Client: My target is a bacterial DUF3768 domain-containing protein, or possibly one domain of it.

Target sequence: MKCKTTRIRDLNDRARQSFAECRVHLTPAVRDHDSLNQILCNVQHYSSFTTDNDSYNEHDFGSFAVEDDVVFWKWDYLDLDLQYHSPDPADPNVTCRVLTIMFVDEY

Starting minibinder: SLTVQLVTGDGVHAITLPDELLDEVYEKAEKGDDMTLEDNNGEEHYVNVSIDEKNKEVVISYVEGPGQPARIKLR

Where does the binder sit?

Consultant: It covers a hydrophobic patch formed by target F19, V24, L26 and L40, bordered by a loop and helices. Every structure and binding outcome here is computed, and none comes from a measurement.

Client: The first step is V to Y at position 12, in the binder's second strand. The valine rests against target F19, V24, L26 and L40, and shares a backbone hydrogen bond with V24. How does this alter the interaction?

Consultant: The predicted interaction is greatly diminished, and the binder has no reliable placement. Tyrosine is probably too large for this space.

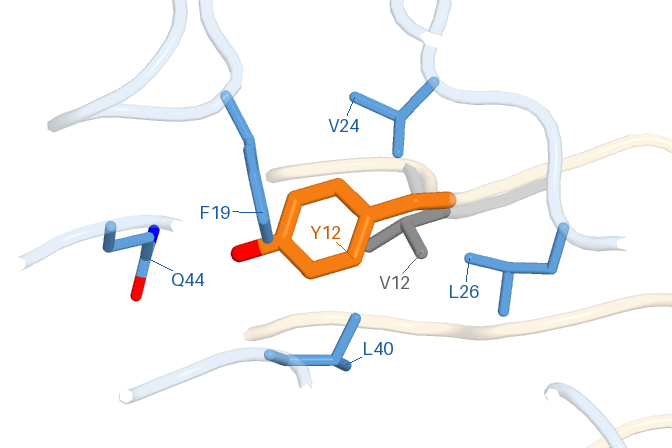
V to Y at position 12, overlaid on the earlier design's pose, with the old side chain gray, the new one orange, and target F19, V24, L26, L40 and Q44 blue. Throughout, dashed lines are the polar contacts of just the one model drawn; only those that persist from model to model count as bonds in the text.

Client: Does V to M at position 12, replacing the same packed valine, strengthen the binder's hold?

Consultant: No, predicted binding gets weaker, and the pose is uncertain. Methionine is hydrophobic too, so valine's compact, branched shape seems to matter.

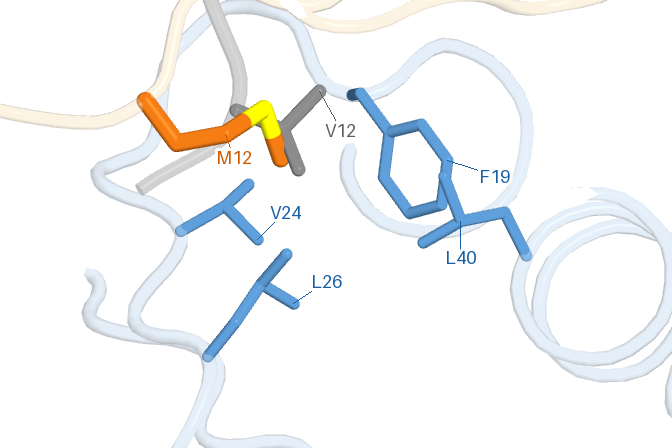
V to M at position 12, beside target F19, V24, L26 and L40.

Client: Binder loop residue N40 lies against target A20. Does N to I at position 40 reduce affinity?

Consultant: Yes, predicted affinity falls sharply, with no convincing docking. Branched, nonpolar isoleucine may not suit the loop's shape.

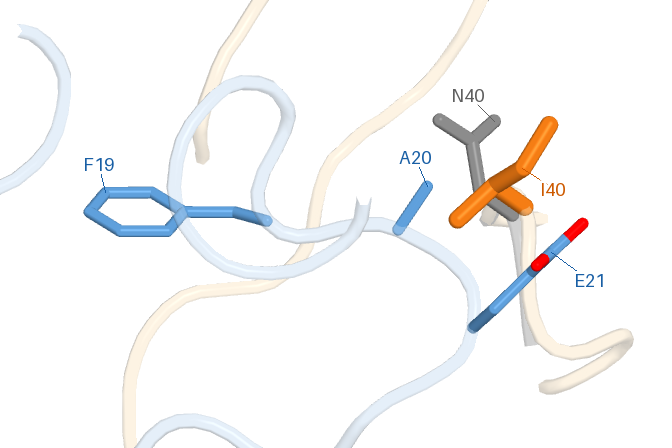
N to I at position 40, beside target F19, A20 and E21.

Client: Q5, in the binder's first strand, touches target F19. What does Q to Y at position 5 do?

Consultant: The modelled interaction is greatly enhanced, making this the running best. Tyrosine keeps target F19, adds packing with L40 and Q44, and hydrogen-bonds to Q44. Its ring probably covers the patch while its hydroxyl suits the polar rim. Binder Q68 also settles against target R31, while binder V7 loses target L36 and binder N41 loses its bond to target C22.

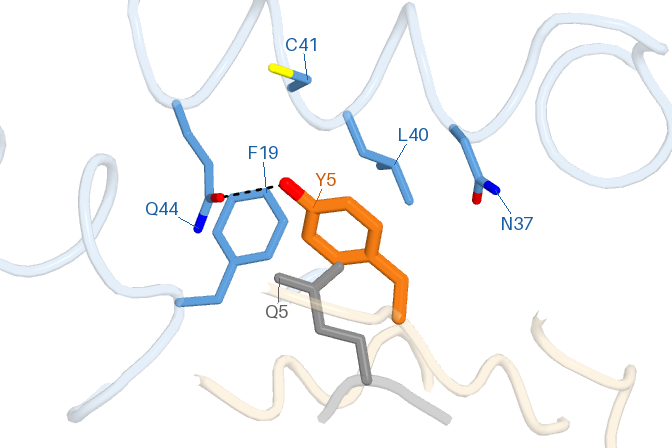
Q to Y at position 5, beside target F19, N37, L40, C41 and Q44.

Client: With Y5 carried forward, binder N40 hydrogen-bonds to the backbone of target S18. Does N to H at position 40 strengthen binding?

Consultant: No, binding is predicted to be much weaker. Histidine keeps that bond and adds contact with target A20, so the contacts don't explain the drop.

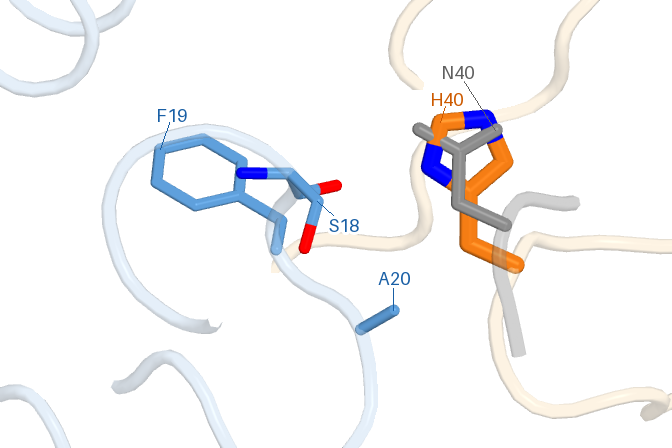
N to H at position 40, beside target S18, F19 and A20.

Client: R71, in the binder's sixth strand, only grazes target N37. Does R to Y at position 71 reduce affinity?

Consultant: Yes, computed affinity decreases steeply. Tyrosine finds no lasting target contact. So slight a contact hardly explains the loss, though arginine's charge or its role in the fold might.

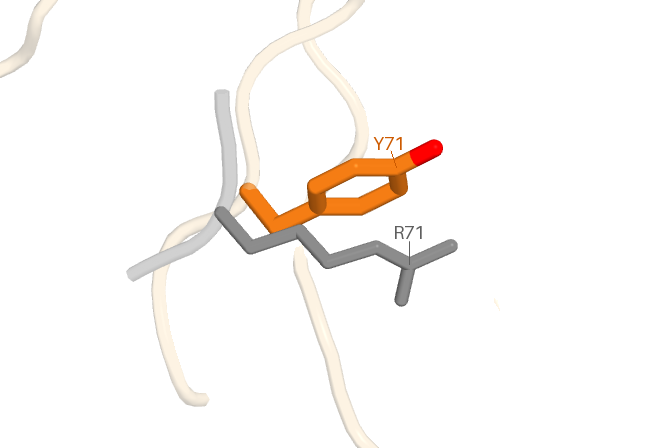
R to Y at position 71, with no target residue near enough to draw.

Client: How does V to S at position 12 alter the interaction, given valine's place in the hydrophobic patch?

Consultant: It is greatly diminished in the prediction, with no dependable pose. Small, polar serine probably leaves the patch poorly covered.

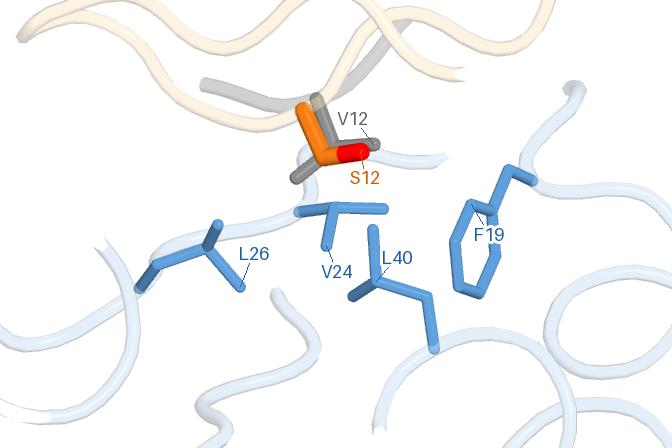
V to S at position 12, beside target F19, V24, L26 and L40.

Client: G11, in the binder's second strand, just brushes target V24. Does G to N at position 11 strengthen the hold?

Consultant: Yes, predicted binding strengthens, and the mutation joins Y5 in the running best. Asparagine only skims target V24 and H25, but binder D10 gains packing with target H25, a backbone hydrogen bond with L26 and a salt bridge with R31. Binder V7 loses contact with target R31. Replacing flexible glycine may steady the strand and adjoining loop.

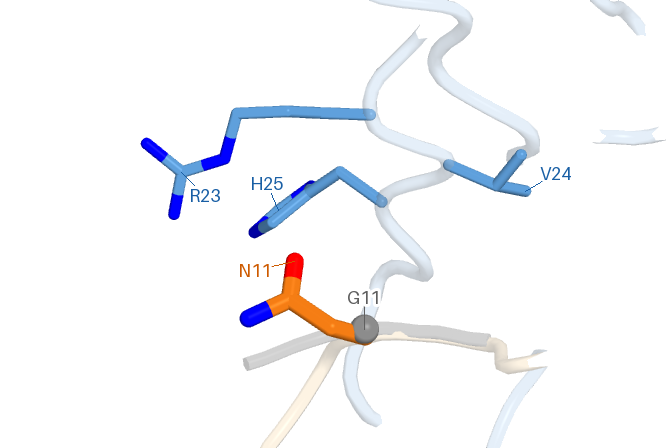
G to N at position 11, beside target R23, V24 and H25.

Client: V7, in the binder's first strand, now leans on target L26. Does V to A at position 7 reduce affinity?

Consultant: Yes, expected affinity drops a long way. Alanine has no consistent target contact, and binder Q68 loses its packing with target R31. A lone methyl group is probably too short to reach the leucine.

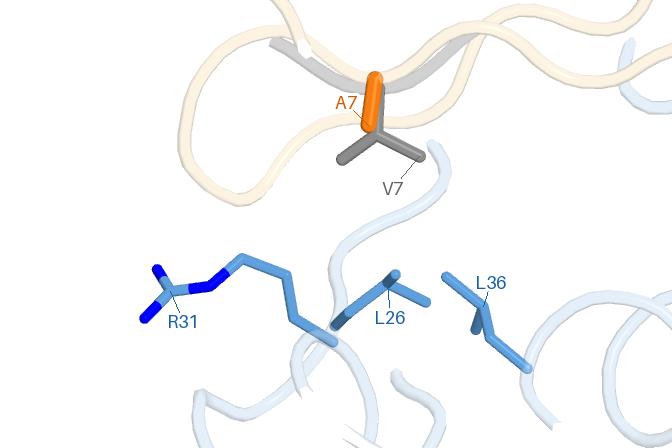
V to A at position 7, beside target L26, R31 and L36.

Client: Binder loop residue G9 scarcely reaches target R31. How does G to W at position 9 alter the interaction?

Consultant: It leaves the predicted interaction about the same, so glycine stays. Tryptophan makes no stable target contact. Binder D10 loses its contacts with target H25, L26 and R31, while binder V7 gains target R31 and binder N11 engages target R23 and the V24 backbone. These changes may cancel out.

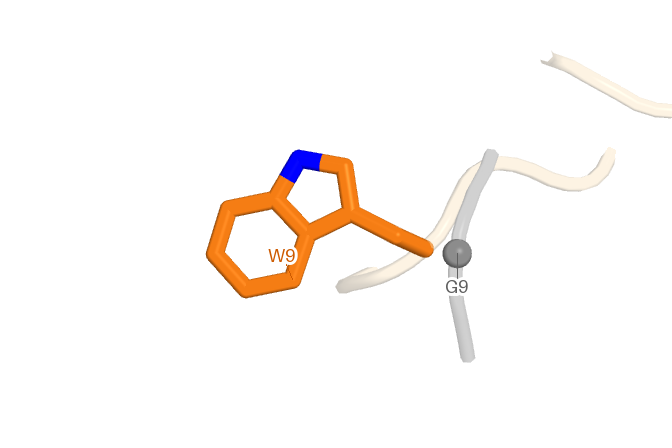
G to W at position 9, with no target residue near enough to draw.

Client: A14, in the binder's second strand, sits against target F19. Does A to T at position 14 strengthen binding?

Consultant: No, modelled binding gets far weaker, and no clear pose emerges. There is probably too little room beside the ring for a branched, partly polar side chain.

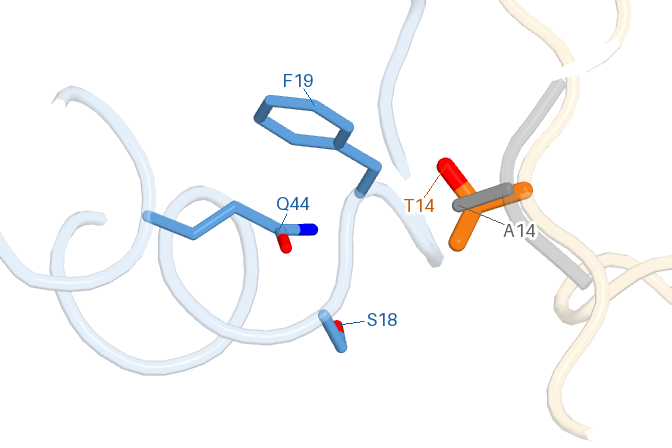
A to T at position 14, beside target S18, F19 and Q44.

Client: Binder loop residue N41 contacts target A20 and hydrogen-bonds to the backbone of E21 and C22. Does N to Y at position 41 reduce affinity?

Consultant: Yes, predicted affinity decreases greatly, and the binder's placement becomes uncertain. A bulky ring probably cannot reproduce the short amide's bonds.

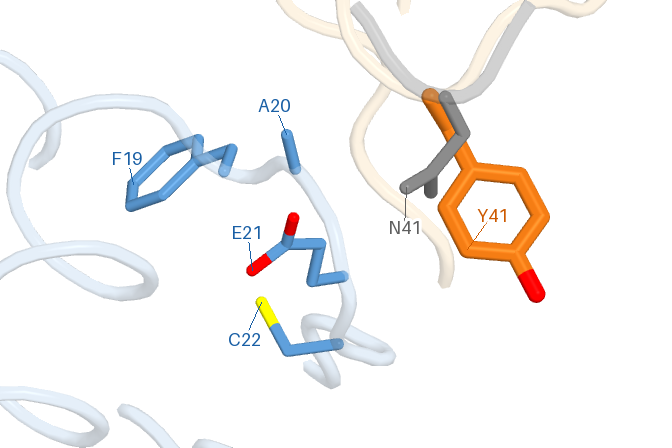
N to Y at position 41, beside target F19, A20, E21 and C22.

Client: The next step is N to F at position 40, replacing the asparagine bonded to target S18. What happens to the interaction?

Consultant: The computed interaction is severely diminished, without a trustworthy pose. Phenylalanine's side chain cannot hydrogen-bond and may crowd the target loop.

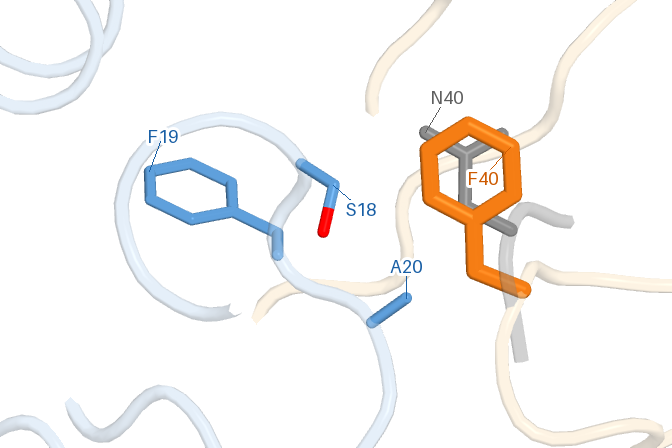
N to F at position 40, beside target S18, F19 and A20.

Client: Binder N11 lightly touches target V24 and H25. Does N to Y at position 11 strengthen the hold?

Consultant: Yes, binding is predicted to strengthen, so the running best now carries Y5 and Y11. Tyrosine lies along target R23, V24 and H25, although binder D10 gives up its H25 contact. The broad ring likely covers this target strand better than a small amide.

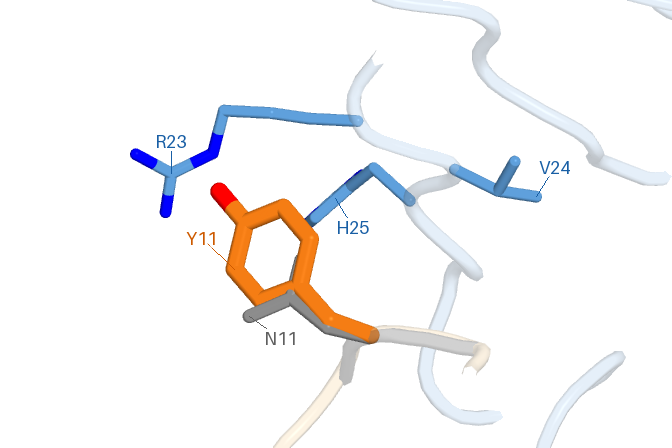
N to Y at position 11, beside target R23, V24 and H25.

Client: Binder N40 still bonds to the backbone of target S18. Does N to S at position 40 reduce affinity?

Consultant: Yes, modelled affinity decreases. Serine bonds to the backbone of target S18 and F19 and touches A20, while binder N41 loses its A20 packing. The contacts don't clearly explain the decline, but the loop may fit less well.

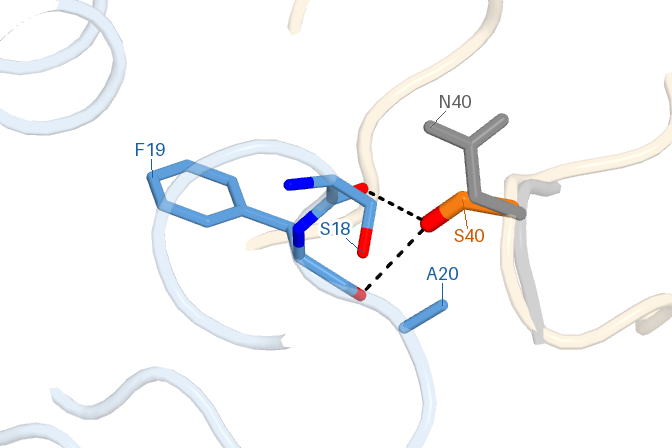
N to S at position 40, beside target S18, F19 and A20.

Client: Binder Y5 nestles against target F19, N37, L40 and Q44, hydrogen-bonding to Q44. How does Y to I at position 5 alter the interaction?

Consultant: The predicted interaction is greatly diminished. Isoleucine only grazes target F19 and L40. Binder V7 and Q68 lose their packing with target L26 and R31, respectively, though binder N40 gains target A20. Hydrophobicity apparently cannot replace tyrosine's reach and hydroxyl.

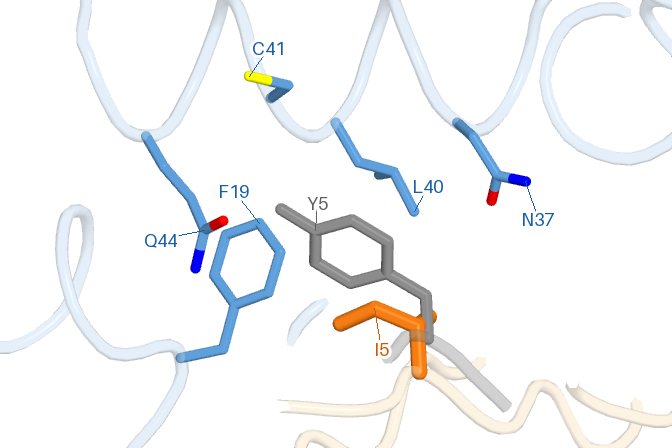
Y to I at position 5, beside target F19, N37, L40, C41 and Q44.

Client: Binder loop residue D10 has a backbone hydrogen bond with target L26 and a salt bridge with R31. Does D to A at position 10 strengthen binding?

Consultant: No, predicted binding stays roughly where it is, and aspartate is kept. Alanine retains the backbone bond without the salt bridge. Binder V7 gains target R31, and binder Y11 loses its packing with target V24. The charge pair seems dispensable, or its loss is offset.

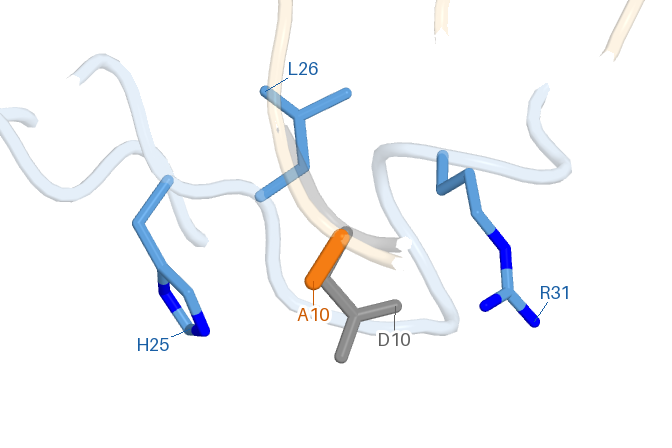
D to A at position 10, beside target H25, L26 and R31.

Client: Binder N41 now touches target A20 and bonds to the E21 backbone. Does N to I at position 41 reduce affinity?

Consultant: Yes, computed affinity falls sharply. Isoleucine keeps the A20 contact but loses the hydrogen bond, suggesting that packing alone is insufficient here.

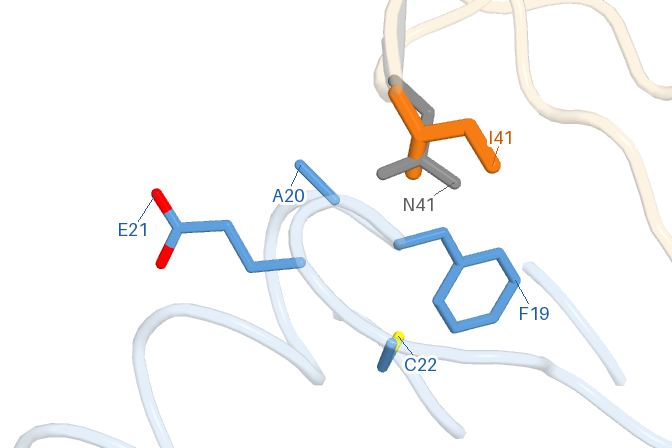
N to I at position 41, beside target F19, A20, E21 and C22.

Client: Which design ranks best overall?

Consultant: The one that differs from the start by Q to Y at position 5 and G to Y at position 11. Its predicted binding is far better than the start's, and its interface is modelled with confidence.

Final sequence: SLTVYLVTGDYVHAITLPDELLDEVYEKAEKGDDMTLEDNNGEEHYVNVSIDEKNKEVVISYVEGPGQPARIKLR

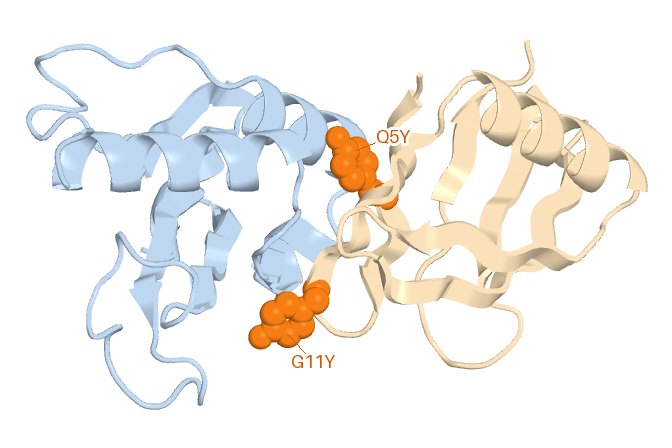
The whole final complex, with the target pale blue, the binder pale orange and the side chains that differ from the start as orange spheres.

Client: What does this target want from a binder?

Consultant: The predictions favor closely fitted cover for its hydrophobic patch: valine at binder position 12 in the middle, valine at 7 against target L26, and small alanine at 14 against target F19. They favor tyrosines on the flanks, at 5 reaching target Q44 and at 11 along target R23 to H25. Asparagines at binder positions 40 and 41 suit the target loop's backbone. Binder position 10 supplies a backbone bond with either aspartate or alanine, and binder R71 is worth keeping, though the reason is unclear.

They argue against longer or polar side chains at binder position 12, extra bulk at 14, shorter side chains at 5 or 7, and replacing either loop asparagine, especially with an aromatic or hydrophobic residue.